User: The target is a DUF6957 domain-containing protein from Pseudomonas.

Target sequence: MAEWVWLDLEAPDLVNDELASEGKQPVMLLVFQVLFDSSTSSKAHWFRTTPLIEFSDGMFFQTENKLYVLVGHGRRKSMSLSAVIRLF

Starting antibody Fv, with heavy (HC) and light (LC) chains each numbered sequentially: VH: QVQLQESGPGLVAPSQSLSITCTVSGFDLSMAFINWVRQPPGKGLEWLGMIFFFGGTQYNSALKSRLSISKDNSKSQVFLKMNSLHTDDTARYYCARIVRGVMAYWGQGTTLTVSS VL: DIVLTQSPASLSASVGETVTITCRASGNVDKYLAWYQQKQGKSPQLLVYYADDLADGVPSRFSGSGSGTQYSLKINSLQPEDFGSYYCQHLDPNPYTFGGGTKLEIK

A model of the two together, with the target as the first chain:
Amino acid sequence: MAEWVWLDLEAPDLVNDELASEGKQPVMLLVFQVLFDSSTSSKAHWFRTTPLIEFSDGMFFQTENKLYVLVGHGRRKSMSLSAVIRLF
Amino acid sequence: QVQLQESGPGLVAPSQSLSITCTVSGFDLSMAFINWVRQPPGKGLEWLGMIFFFGGTQYNSALKSRLSISKDNSKSQVFLKMNSLHTDDTARYYCARIVRGVMAYWGQGTTLTVSS
Amino acid sequence: DIVLTQSPASLSASVGETVTITCRASGNVDKYLAWYQQKQGKSPQLLVYYADDLADGVPSRFSGSGSGTQYSLKINSLQPEDFGSYYCQHLDPNPYTFGGGTKLEIK
């Protein structure tokens, strides 16, 4: 991954409890992804993950469907659910 | 292309339960926010609730005790369940996809009539 | 919860006229407001988002404006296909709320 943001979700207690009941934490990654297409210039966009299940060894971000390996320097931010829904 | 299509029972007796399915295509449900909205005949739009991409839910507080929203990402389906139906629950029920905070895509809706 | 009060509740106008529909919020919504059009027997369709941004494919005769608690939808040079109902919506998902609607009838 080229660039990433560790995003803490500022969610109501009920939403956090629903996440916890599924082994999930109110955290996701925003990833800046550069895609190259032979017919056009490079494409770049932010990609988001599903919620964190387990973070291990300072680099392994496990979600329900995928494992992400964090490399390099990332950023950490906090956002409300209202802000998140308007972002995506 | 993005599509949402609701399907439900059409006619239901009072005190029974409603189950409506929203089948989606043209986008990844596991990364989407889906809302339920209803509209009684000749009346305005009423937001019922939302399911977040991660499975969390929020509901209209006046209806929360009777509502349940769930989904099956593998089937591209979102489910609305409502218990203890009244004749006042007669309405057209819509599902809608949020894009950047806005209900940008709507299904055609399905009509529920609650009558004995 | 934010309450949205639309006015008028209904109006009639002739083709070619200009009409304005208002939406008043019970508190500041910071331009997080959308407008939807619903034609008879159809689903709502997005017209305007974030108070003044026109959705793709919406004719330029539609425009949104406002800030704070006061918002308006303006339709210039009214066309026969513009009749129907119009709803404002606060774009805060905790919870989403709709205005009561405005029914536009074409003479």

All structures and binding effects discussed here are computed predictions, and none has been measured.

What does HC G101→P do?

Reply: It is predicted to weaken binding severely. In the parent sequence, this CDR-H3 glycine makes a backbone-to-backbone hydrogen bond with target I85, whereas the variant has no reliable binding pose. Proline lacks an amide hydrogen and restricts the backbone, and either could disrupt that pairing.

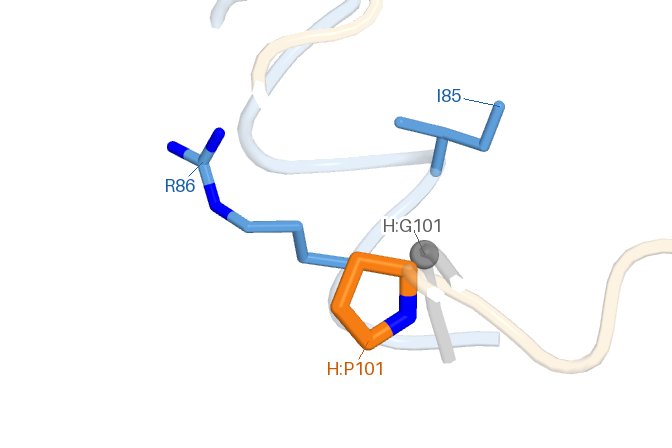
HC G101→P overlaid on the parent pose near target I85 and R86, with the old side chain gray, the new one orange and target residues blue. In every panel, a dashed line is a polar contact in that particular model; the text goes by what most predictions agree on, which may be fewer bonds.

User: What about HC F53→L, in CDR-H2?

Reply: That is predicted to be deleterious. The phenylalanine rests against target M28, and with leucine the complex cannot be modelled with confidence. Leucine is also hydrophobic, so the site may need the reach or flat face of a ring.

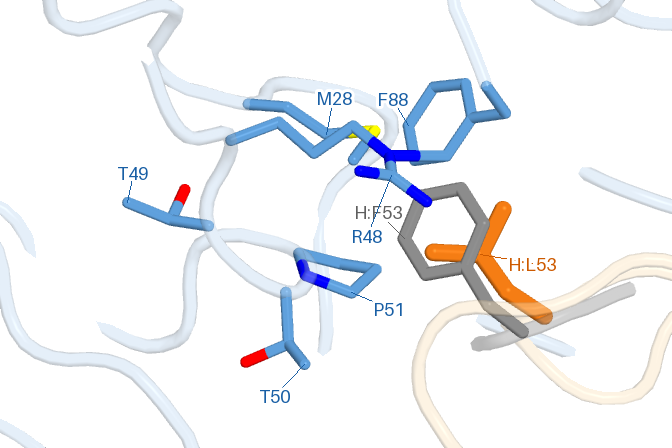
HC F53→L with target M28, R48, T49 and their neighbours.

User: And HC M31→Y, in CDR-H1?

Reply: The predicted effect is neutral, so methionine stays. The backbone hydrogen bond to target R48 survives, while side-chain packing moves from R48 to target T49 and T50. One contact seems to substitute for the other.

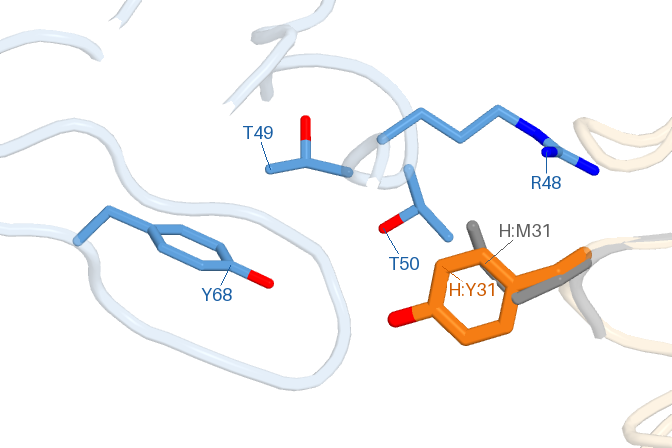
HC M31→Y beside target R48, T49 and T50.

User: How does LC Y50→T fare?

Reply: Predicted binding is essentially unchanged, and the mutation is not kept. This CDR-L2 tyrosine only grazes target R86, and threonine makes no consistent contact, which suggests a peripheral position. HC R100 also loses its backbone hydrogen bond with target F88, at no evident net cost.

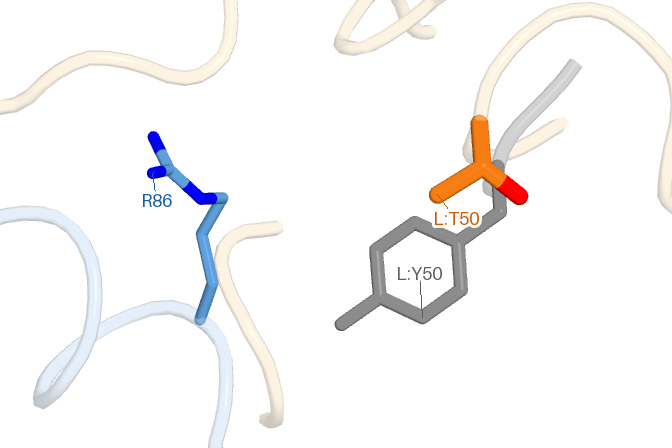
LC Y50→T near target R86.

User: What if LC L91→I and LC D92→F are combined in CDR-L3?

Reply: The pair is predicted to weaken binding, and no dependable pose emerges. In the parent sequence, LC L91 brushes target R86 and LC D92 hydrogen-bonds to target S82. Phenylalanine cannot make that side-chain bond, a plausible cause, but the two mutations' effects cannot be separated.

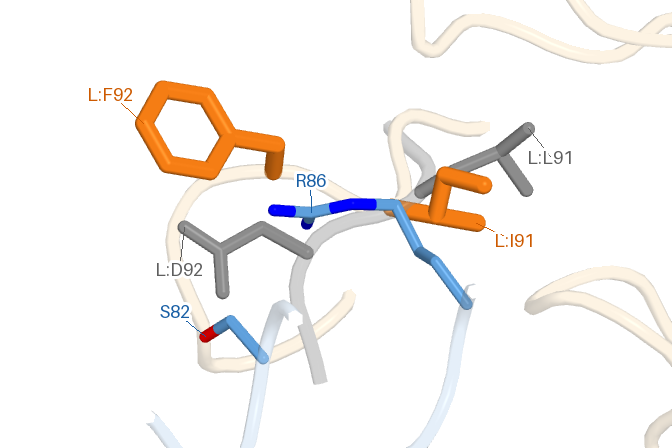
LC L91→I and D92→F overlaid on the parent pose near target S82 and R86.

User: What happens with HC F53→Y?

Reply: This is predicted to strengthen binding, and the variant becomes the parent sequence. The ring trades target M28 for contacts with target R48 and F88, and the residue now hydrogen-bonds to the backbone of target T49. The added hydroxyl probably anchors the ring against this loop.

Elsewhere, HC F33 gains contact with target F88, while HC F54 leaves target V15 and HC R100 loses its backbone bond to target F88.

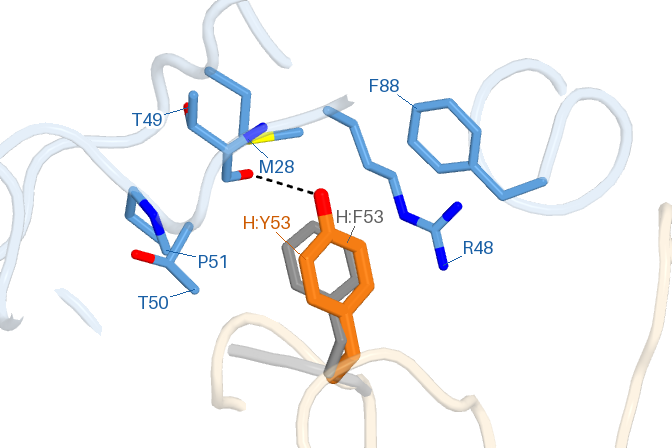
HC F53→Y among target M28, R48, T49 and F88.

User: How about HC I98→Y together with LC P93→W?

Reply: They are predicted to be strongly deleterious. Both original residues lie against target I85, and LC P93 also meets target S82. The variant has no trustworthy pose. Two large rings may crowd this helix, though either mutation could be responsible.

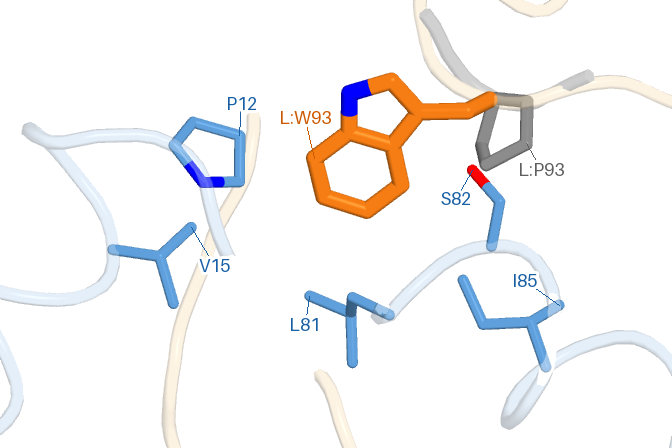
LC P93→W with target S82, I85 and nearby residues.

User: What is the effect of HC G101→M?

Reply: Binding is predicted to weaken sharply, with no convincing pose to preserve the glycine's bond to target I85. Methionine has the amide hydrogen that proline lacks, so the difficulty may be having a side chain here at all.

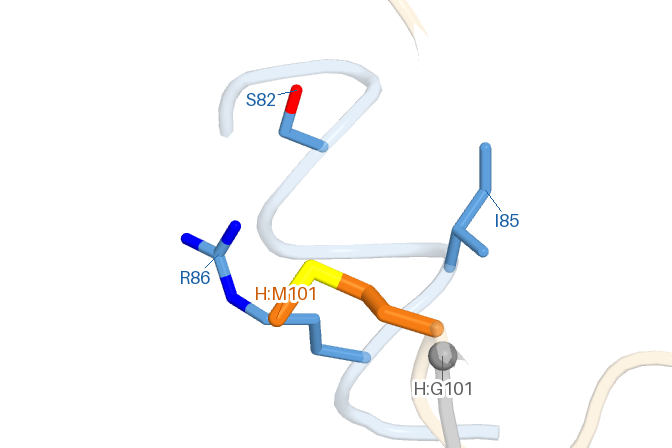
HC G101→M overlaid on the parent pose near target S82, I85 and R86.

User: And HC Y53→F with HC T57→V?

Reply: This variant is predicted to weaken binding. Each mutation removes a CDR-H2 hydroxyl. HC F53 touches target M28 and R48 but loses the bond to target T49. HC T57 makes backbone and side-chain hydrogen bonds to target E18, while the similarly shaped valine has no lasting contact. Undoing the favorable tyrosine could itself explain the decline, so valine's share is uncertain.

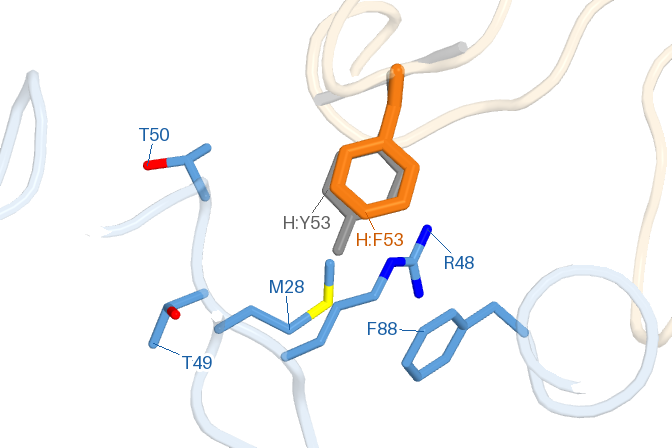
HC Y53→F near target M28, R48, T49 and F88.

User: What does HC G101→Y give?

Reply: It is predicted to be highly deleterious. Glycine's backbone pairing with target I85 gives way to an unresolved pose, consistent with too little room for a ring where the two backbones meet.

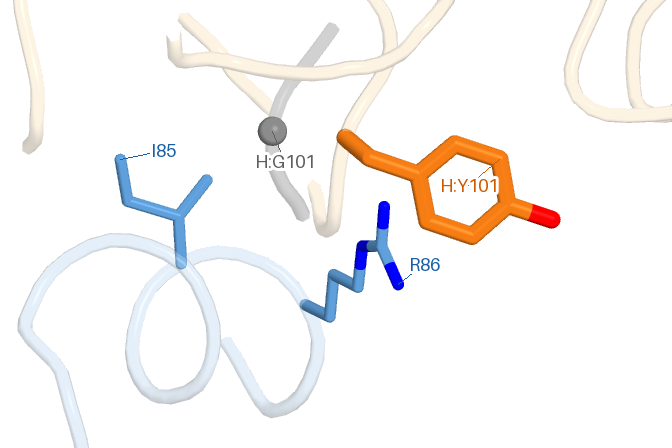
HC G101→Y beside target I85 and R86.

User: What about HC F54→L plus LC Y32→D?

Reply: Together they are predicted to weaken binding greatly, leaving no credible pose. In CDR-H2, HC F54 sits in a hydrophobic patch of target L9, M28, P51 and L81, which leucine may fill less well. In CDR-L1, LC Y32 lies against target R86, and aspartate offers a complementary charge but no ring. Either loss could matter.

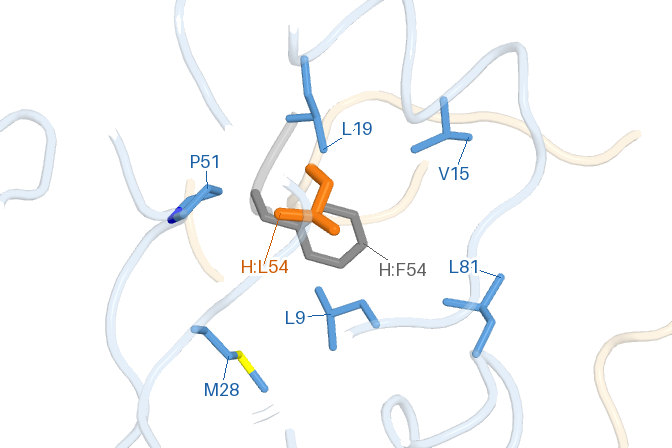
HC F54→L among target L9, M28, P51 and L81.

User: And HC F54→Q with HC R100→K?

Reply: That combination is predicted to be severely deleterious, and its pose is uncertain. Glutamine replaces the ring in the hydrophobic patch with a polar amide. HC R100 only skims target I85 through F88, and lysine retains its charge. This makes glutamine the likelier cause, although the variant does not isolate it.

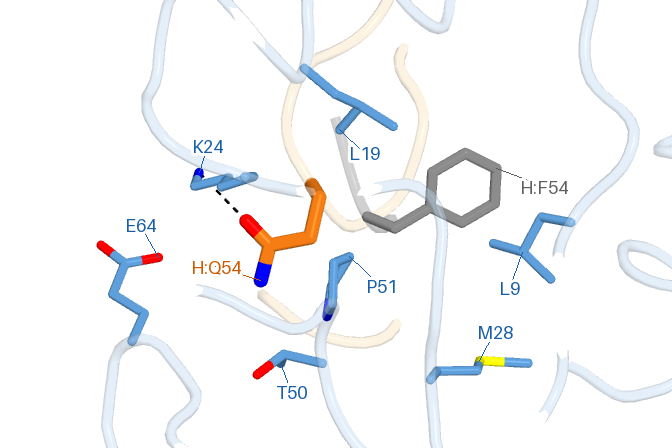
HC F54→Q near target L9, L19, M28 and P51.

User: How does HC F54→Y do on its own?

Reply: It is predicted to weaken binding drastically. Phenylalanine's fit against target L9, M28, P51 and L81 is replaced by no well-defined pose. The only addition is a hydroxyl, which may clash or be buried without a partner. The mutation favored at HC 53 thus has the opposite effect one residue along.

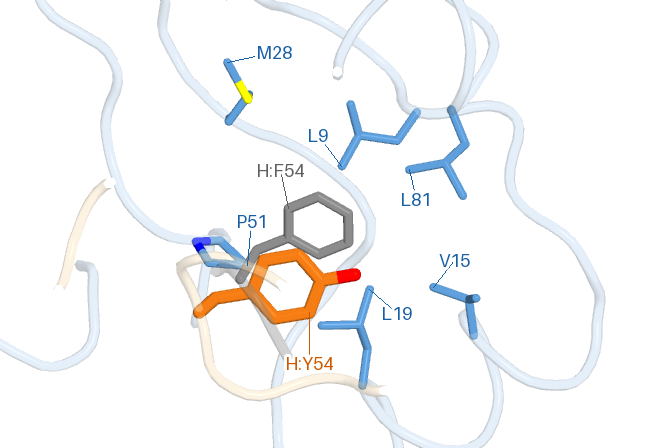
HC F54→Y among target L9, M28, P51 and L81.

User: What about HC G101→F?

Reply: This is predicted to be strongly deleterious. No reliable pose retains the bond to target I85. Proline, methionine, tyrosine and phenylalanine all fare alike, suggesting that the loop depends on glycine's small size or backbone freedom.

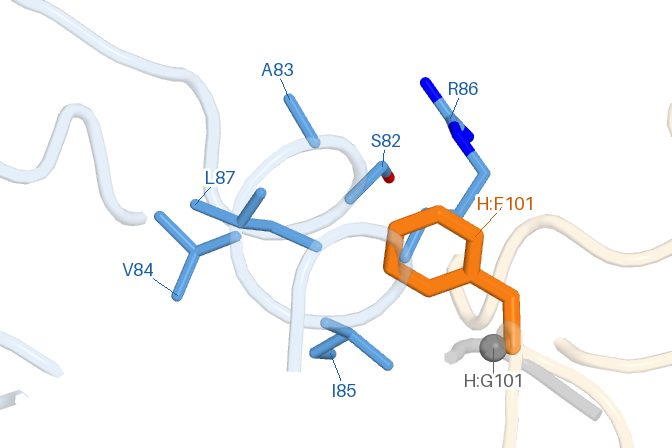
HC G101→F overlaid on the parent pose near target V84, I85 and R86.

User: What does LC P93→H do?

Reply: The mutation is predicted to weaken binding. Proline nestles against target S82 and I85, whereas histidine just reaches S82. Neighbouring LC D92 loses its hydrogen bond to target S82 and gains a backbone bond to target R86. HC Y53 shifts from target F88 to M28, and HC R100 regains its bond to target F88. The gains apparently cannot replace proline's compact fit.

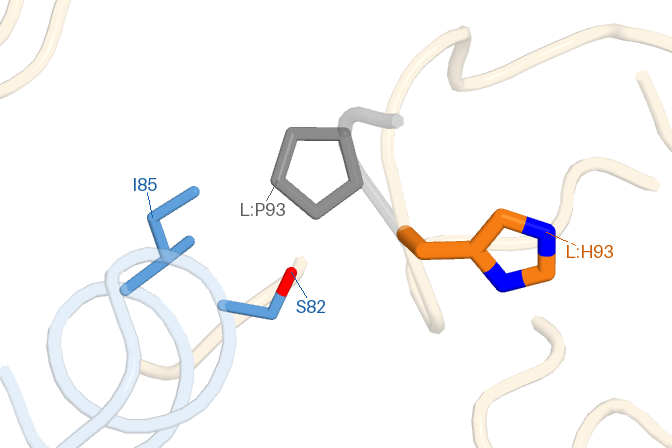
LC P93→H beside target S82 and I85.

User: And HC M31→D with HC Q58→L?

Reply: The pair is predicted to be beneficial, and both enter the parent sequence. HC D31 keeps the backbone bond to target R48 but gives up methionine's packing, with no salt bridge modelled. In CDR-H2, HC L58 only grazes target P12 and L81, as glutamine does.

Elsewhere, HC F33 moves from target F88 to R48, HC F54 gains target T50, and HC R100 recovers its backbone bond to target F88. HC F52 loses target I85 and HC Y53 loses target F88. These contacts do not clearly explain the gain, and neither mutation can be credited alone.

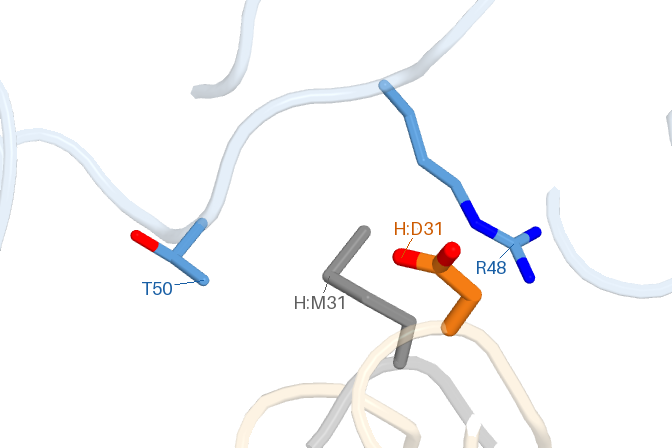
HC M31→D near target R48 and T50.

User: What happens with HC F54→W?

Reply: It is predicted to strengthen binding and is carried into the parent sequence. Phenylalanine now contacts target L19, M28, T50 and P51, and tryptophan keeps all of these while adding target L9. Its broader ring probably fills the patch better, without tyrosine's protruding hydroxyl. HC Y53 also gains packing against target T49, and LC D92 forms a salt bridge with target R86.

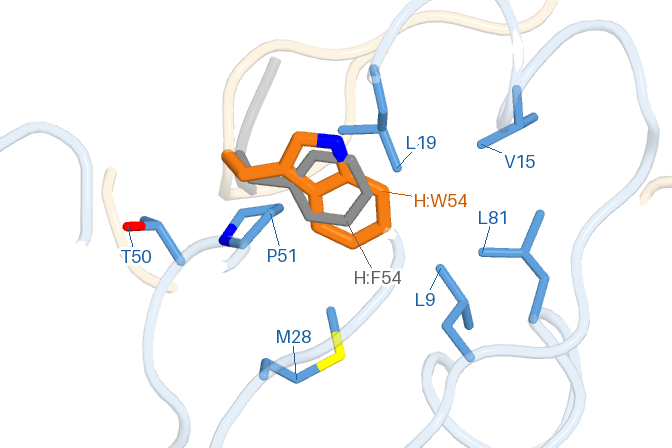
HC F54→W among target L9, L19, M28, T50 and P51.

User: And LC D92→E?

Reply: This is predicted to be neutral, so aspartate stays. Glutamate keeps both the hydrogen bond to target S82 and the salt bridge with target R86, suggesting that the acidic group matters more than its reach.

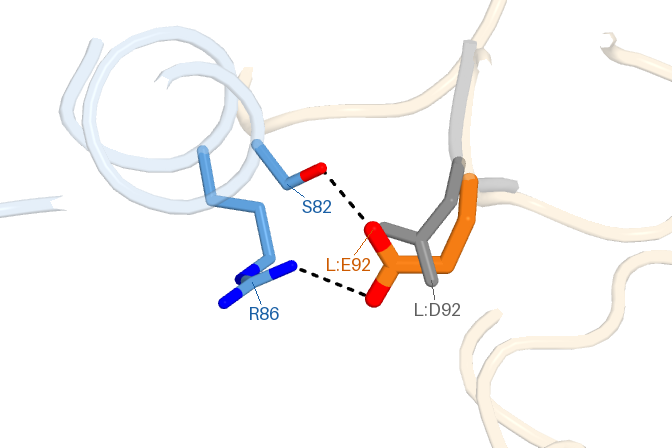
LC D92→E beside target S82 and R86.

User: Which design is best overall?

Reply: The best carries HC M31→D, F53→Y, F54→W and Q58→L with the original LC. It has a confidently modelled interface and is predicted to bind far more strongly than the starting Fv.

Final sequence: VH: QVQLQESGPGLVAPSQSLSITCTVSGFDLSDAFINWVRQPPGKGLEWLGMIFYWGGTLYNSALKSRLSISKDNSKSQVFLKMNSLHTDDTARYYCARIVRGVMAYWGQGTTLTVSS VL: DIVLTQSPASLSASVGETVTITCRASGNVDKYLAWYQQKQGKSPQLLVYYADDLADGVPSRFSGSGSGTQYSLKINSLQPEDFGSYYCQHLDPNPYTFGGGTKLEIK

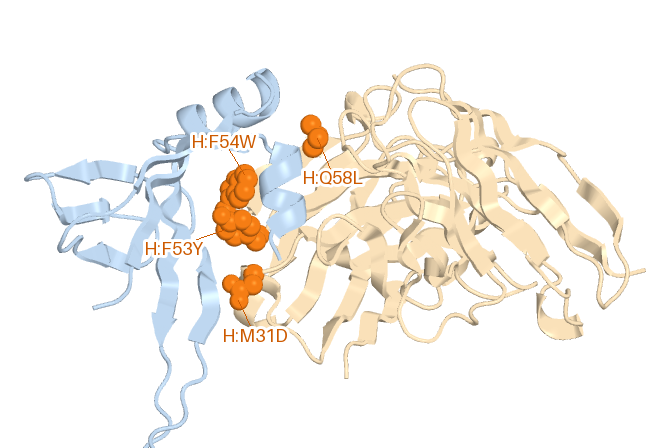
The final complex, with the target pale blue, the binder pale orange and the side chains that differ from the start as orange spheres.

User: What does this target want from a binder?

Reply: The predictions favor two differently suited rings in CDR-H2: tyrosine at HC 53 to hydrogen-bond with the backbone of target T49, and tryptophan at HC 54 to cover the largely hydrophobic patch around target L9, L19, M28 and P51. Nearby, HC T57 bonds to target E18. HC D31, whose backbone holds target R48, is favored together with HC L58.

Along the target helix from L81 to R86, the predictions favor glycine at HC 101, compact proline at LC 93 and an acidic residue at LC 92. HC F33, M50 and F52 and LC Y32 add packing there, and HC R100 pairs with target F88, though none of these is varied alone.

The mutations to avoid are proline or bulky residues at HC 101, leucine at HC 53, tyrosine at HC 54 and histidine at LC 93. On the weaker evidence of paired mutations, the predictions also disfavor smaller residues at HC 54, removing the polar groups at HC 57 or LC 92, and crowding target I85 with large rings.